# Designing a minibinder against a Thermomonospora haloacid dehalogenase domain hydrolase

This site on a haloacid dehalogenase domain protein hydrolase from Thermomonospora mixes greasy side chains with charges of both signs. The problem for a binder is to cover the former without burying the latter unpaired. All structures and outcomes here are computed rather than measured, with each mutation's effect inferred from a predicted complex.

Target sequence: MFGLFGTLVPSGSRERRDAVSHAMADALGVDRVLFAELFKNSFRERWRGALGSLEETIAALAVRVGGNPTEEAVRHAARRRLDFTRRQITPDPGLPALLDALRADGRRLGLISNCSAEIPALWDGNPLSRQITAPVFSCTVGCCKPDPQIHRLAAAALDTVPERCVFVADGAGGELPGAQAVGMQTIRVRADGVDHGVYGGMGNWEGTTVDTLYDLPAVLGGRNTGRTRR

Starting 87-residue binder: NRRKRRIIRRLERLLREFFRIADEFGFDEDQFYALLDAYSDLVHNAERMSDEEFLRAADDLEARIRRAGEEARRSGGGPRRWRRRRY

## R16Y

R16Y is predicted to leave the binder's hold far looser than in the starting design. Arg16, in binder helix 1, forms a salt bridge with target Asp31. Tyrosine has no positive charge to offer, which may explain why the mutant cannot be placed reliably.

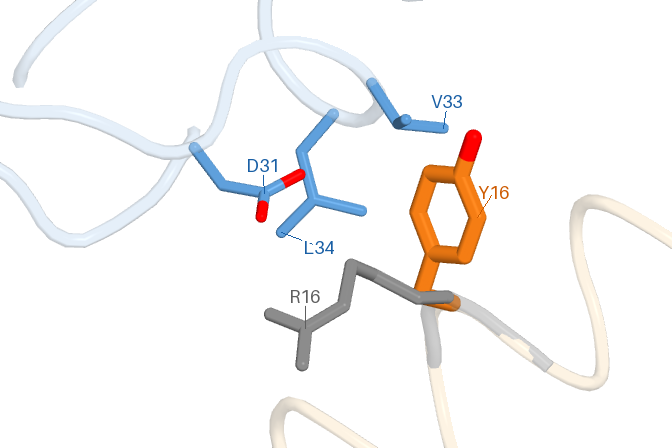
R16Y overlaid on the earlier pose near target Asp31, Val33 and Leu34, with the old side chain gray, the new one orange and target residues blue. Only one of the repeated predictions is pictured each time, with dashes for its possible hydrogen bonds; the discussion ignores those that don't recur across predictions.

## L36M

According to the prediction, L36M makes the binder worse at holding the target. Leu36, in binder helix 2, lies against target Leu38 and Val65. Methionine is also nonpolar, but the pose becomes uncertain, so leucine's branched shape may matter.

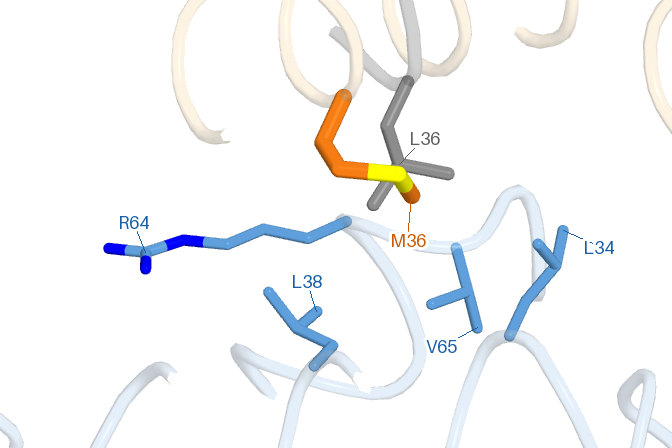
L36M near target Leu34, Leu38, Arg64 and Val65.

## L36A

With L36A, modelled binding worsens sharply and no dependable pose emerges. Alanine is probably too short to cover target Leu38 and Val65 as leucine does.

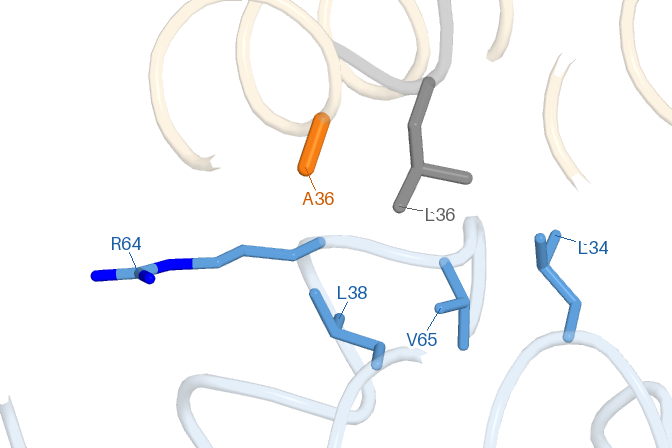
L36A near target Leu34, Leu38, Arg64 and Val65.

## R85K

The R85K mutant is expected to be about as able to bind as the starting design. Arg85, in binder helix 4, has no consistent partner. The pose shifts and lysine only grazes target Trp47 and Tyr199, so the starting design stays.

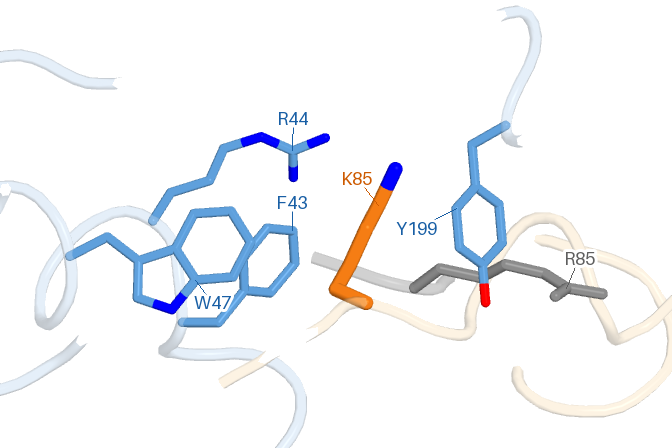
R85K near target Phe43, Arg44, Trp47 and Tyr199, with the old binder overlaid on the new pose.

## F27L, W82L, R84D and R86A

Together, F27L, W82L, R84D and R86A leave the predicted hold tighter, and all four are carried forward. Binder positions 27, 82 and 84 previously lack lasting contacts. In a shifted pose, Leu82 in helix 4 rests on target Phe43 and Tyr199, while Asp84 pairs with target Arg14 and hydrogen-bonds through its backbone to Arg17.

In the binder's loops, Leu27 brushes target Asn41, and position 86 trades light contacts with target Lys40, Asn41 and Phe43 for equally light ones with Arg17 and Trp47. Shedding positive charge plausibly suits these basic surroundings, but no single mutation can be credited.

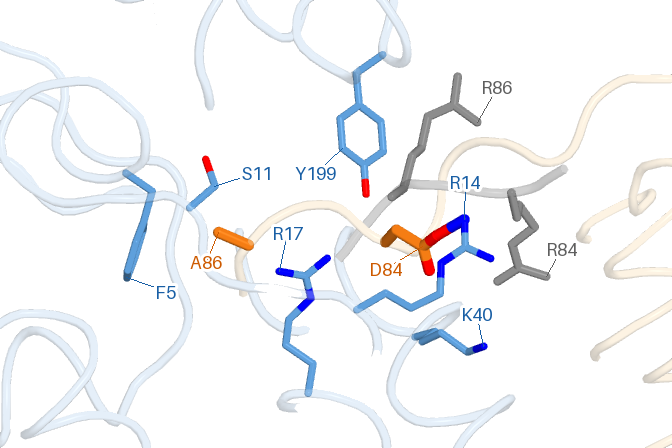
R86A and R84D near target Phe5, Ser11, Arg14, Arg17, Lys40 and Tyr199, with the old binder overlaid on the new pose.

## H44Q

The prediction has H44Q making the binder far worse at holding the target than the best design so far. His44, in binder helix 2, sits against target Val63 and Gly66. Glutamine yields no trustworthy pose, perhaps because a flat ring fits this exposed backbone better than a flexible amide.

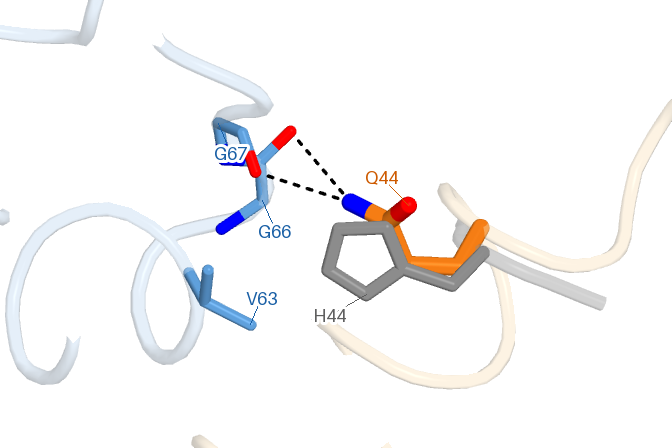
H44Q near target Val63, Gly66 and Gly67.

## E29Y, L36A, S40K and L82R

When E29Y, L36A, S40K and L82R are combined, computed binding worsens greatly and the placement is unreliable. Before mutation, binder Glu29 pairs with target Arg44, binder Ser40 hydrogen-bonds to the target's Val63 backbone beside Arg64, and binder Leu36 and Leu82 make nonpolar contacts. L36A is damaging alone in the starting design and could be enough here, though lysine beside Arg64 also looks unfavorable.

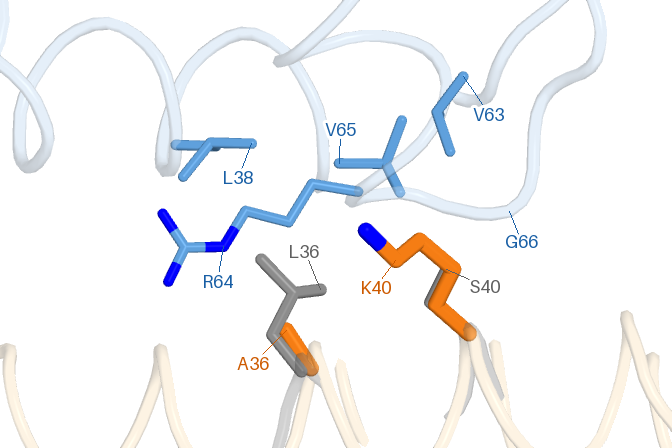
S40K and L36A overlaid on the earlier pose near target Leu38, Val63, Arg64, Val65 and Gly66.

## R16Y

The R16Y mutant is predicted to be far less able to bind than the best design so far. Binder Arg16 now lies along target Val33 and Leu34 as well as pairing with Asp31. Tyrosine again leaves the pose unresolved, suggesting that a ring cannot substitute for the charge.

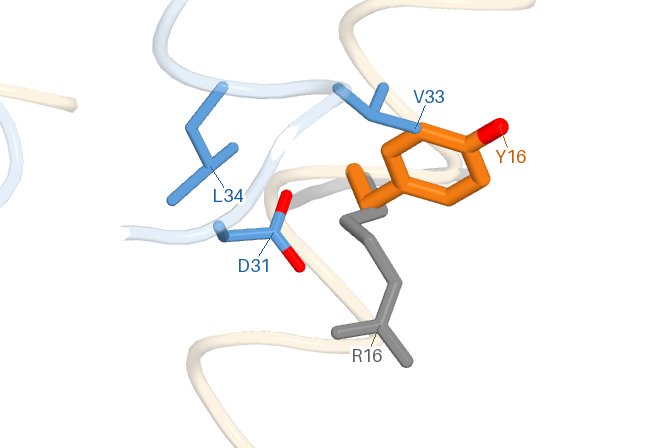
R16Y overlaid on the earlier pose near target Asp31, Val33 and Leu34.

## L36I, D84R, A86R and Y87F

L36I, D84R, A86R and Y87F leave the modelled hold looser. The binder docks differently, with its Ile36 on target Pro146 and Gly173 instead of Leu38, Arg64 and Val65. Binder positions 84, 86 and 87 lose their regular contacts, including Asp84's salt bridge to target Arg14 and Tyr87's packing on target Phe5, Arg81 and Phe84. The restored arginines may be repelled, but the four effects cannot be separated.

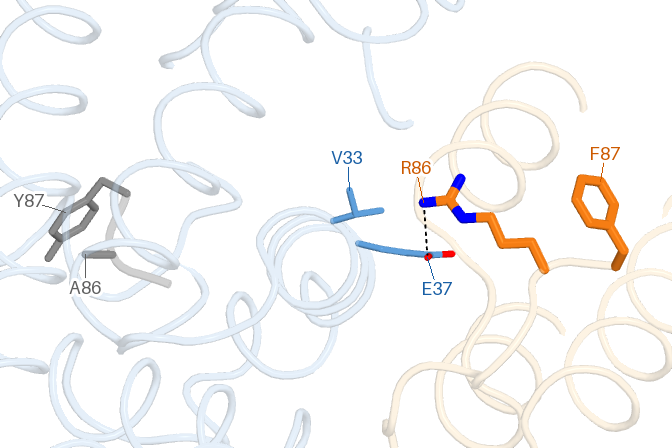
Y87F and A86R with target Val33 and Glu37, with the old binder overlaid on the new pose.

## R83K

By the prediction, R83K makes the binder no better or worse at holding the target, and it is not kept. Arg83, in binder helix 4, just reaches target Tyr199, whereas lysine lies against target Lys40 and Phe43. Any gain in packing may be offset by the neighboring like charge.

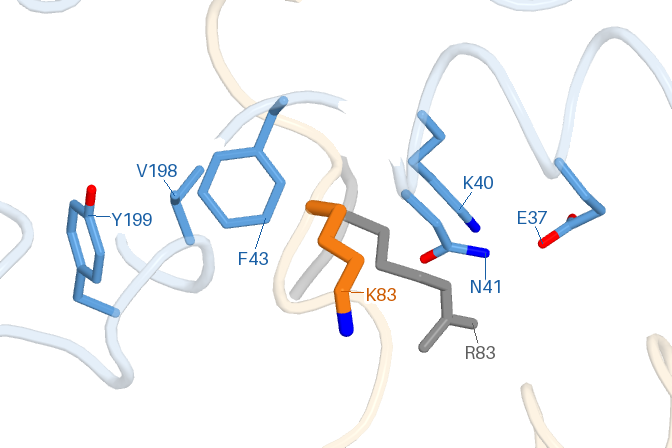
R83K near target Glu37, Lys40, Asn41, Phe43, Val198 and Tyr199.

## F32M

With F32M, predicted binding improves greatly, and the mutation is carried forward. In binder helix 2, methionine keeps phenylalanine's contacts with target Leu38 and Asn41 but drops the one with Glu37.

Its neighbors adjust too. Binder Tyr33 trades a hydrogen bond to the target's Asn41 backbone for one to Glu45. Binder Tyr39 picks up target Val65, while binder Leu36 lets go of Val65 and Arg64. The slimmer, flexible side chain may let the whole helix settle better.

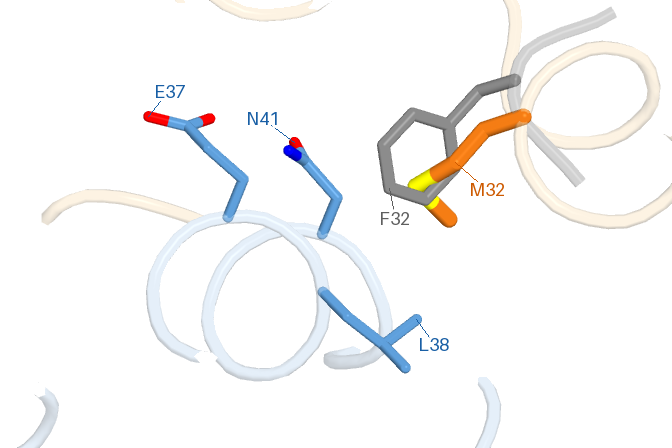
F32M near target Glu37, Leu38 and Asn41.

## R16Y

The R16Y mutant is expected to be far less able to bind than the best design so far. Binder Arg16 still pairs with target Asp31 beside Val33 and Leu34, and tyrosine again gives no credible pose. Gains elsewhere apparently do not make this salt bridge dispensable.

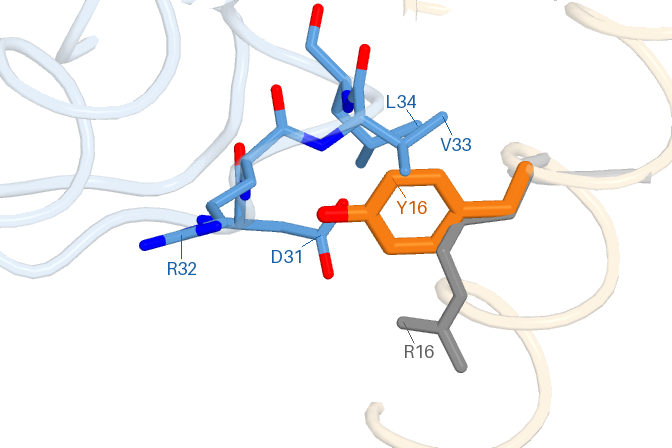
R16Y overlaid on the earlier pose near target Asp31, Arg32, Val33 and Leu34.

## R80D

R80D leaves the computed hold tighter and is carried forward. Arg80, in the binder loop before helix 4, has no settled partner, whereas aspartate pairs with target Arg44 and rests on Phe43. Binder Leu82 gains contact with target Val198, binder Asp84 re-forms its salt bridge with target Arg14, and binder Arg85 hydrogen-bonds to target Tyr199. The charge reversal seems to anchor this whole segment.

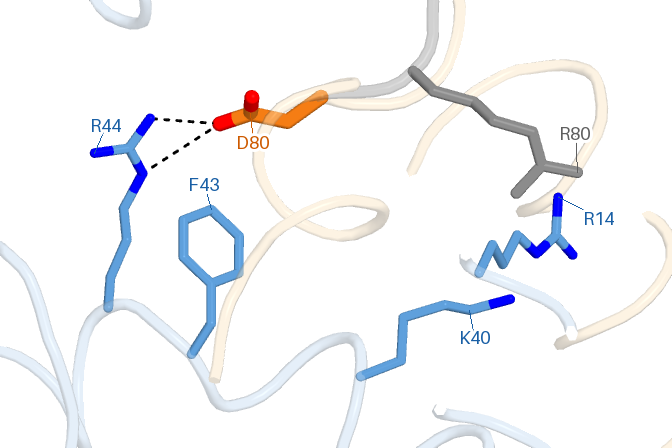
R80D near target Arg14, Lys40, Phe43 and Arg44.

## Y33W, D37N, S40T and Y87E

According to the prediction, Y33W, D37N, S40T and Y87E make the binder far worse at holding the target, with no reliable pose. In helix 2, they alter the residues that bond to target Glu45, Arg64 and the Val63 backbone, respectively. They also remove binder Tyr87, which by now packs on target Phe5 and Phe84 and hydrogen-bonds to Arg17 and Gln88. Any of these changes could be responsible.

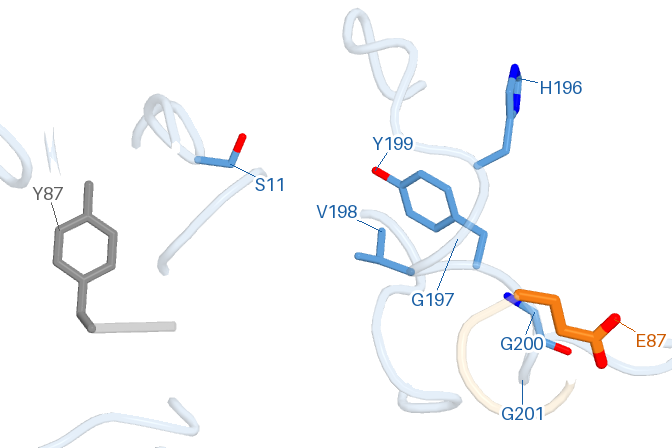
Y87E overlaid on the earlier pose near target Ser11 and the stretch from His196 to Gly201.

## R83A

With R83A, modelled binding holds about level, and the mutation is not kept. Binder Arg83 now hydrogen-bonds to target Asn41 and touches Phe43, but sits close to the like-charged Lys40. Alanine keeps only the Phe43 contact. Binder Asp84 gains a salt bridge to target Lys40 while binder Asp80 and Tyr87 each lose an interaction, so the changes may cancel.

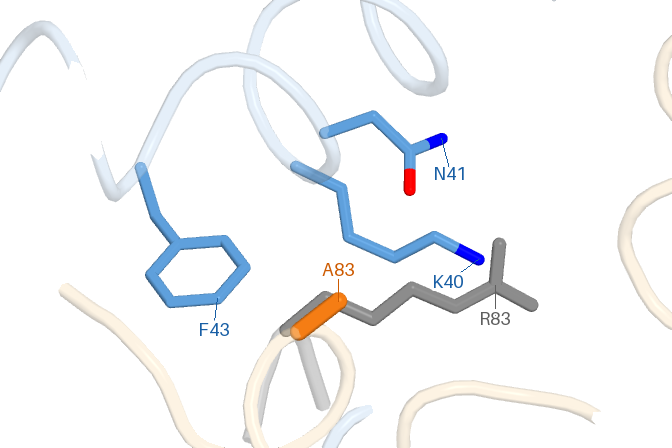
R83A near target Lys40, Asn41 and Phe43.

## L15F

The L15F mutant is predicted to be far less able to bind than the best design so far. Leu15, in binder helix 1, meets target Leu34. With phenylalanine the pose is uncertain, possibly because the larger ring crowds this contact.

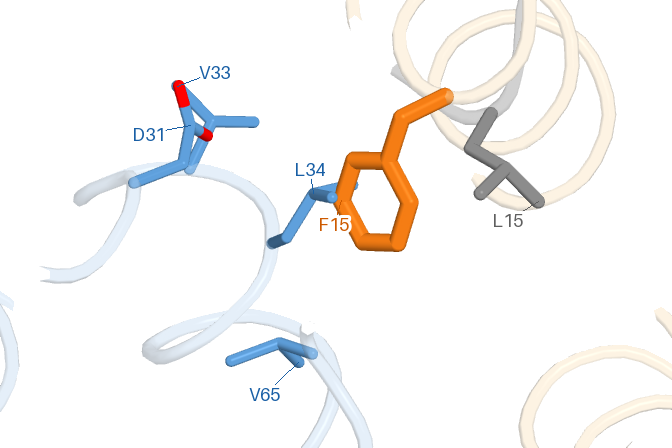
L15F overlaid on the earlier pose near target Asp31, Val33, Leu34 and Val65.

## What the predictions favor

The best design overall carries F27L, F32M, R80D, W82L, R84D and R86A. It has a confidently modelled interface and is predicted to bind far better than the starting design.

Final sequence: NRRKRRIIRRLERLLREFFRIADEFGLDEDQMYALLDAYSDLVHNAERMSDEEFLRAADDLEARIRRAGEEARRSGGGPDRLRDRAY

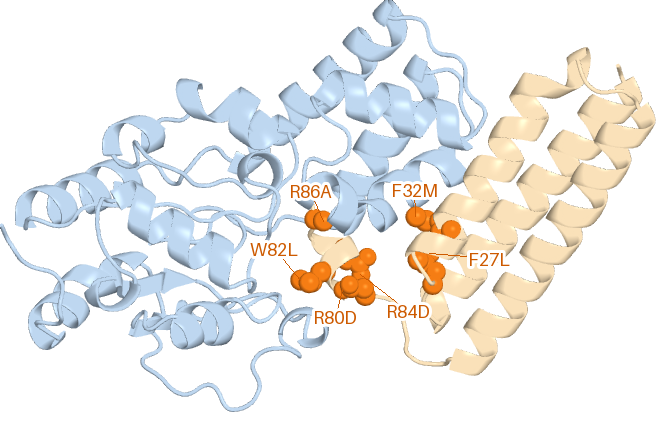
The final complex, with the target pale blue, the binder pale orange and side chains that differ from the start as orange spheres.

In binder helices 1 and 2, the predictions favor closely fitted side chains: Leu15 on target Leu34, Arg16 paired with target Asp31, Met32 and Leu36 on target Leu38, and His44 against target Val63 and Gly66. Binder Tyr33, Asp37 and Ser40 add polar bonds, though none is tested alone.

Near the binder's C-terminus, they favor acidic residues facing target arginines, with Asp80 at Arg44 and, less certainly, Asp84 at Arg14. Binder Leu82 and Tyr87 supply packing against target aromatics, although they too change only in combination. Binder position 83 tolerates lysine or alanine. Lysine at 85 is neutral in the starting design, but binder Arg85 eventually pairs with target Asp170, so that tolerance may not carry over.

On the binder, the predictions argue against aromatic rings at 15 and 16, phenylalanine at 32, alanine or methionine at 36, glutamine at 44, and arginine at 80.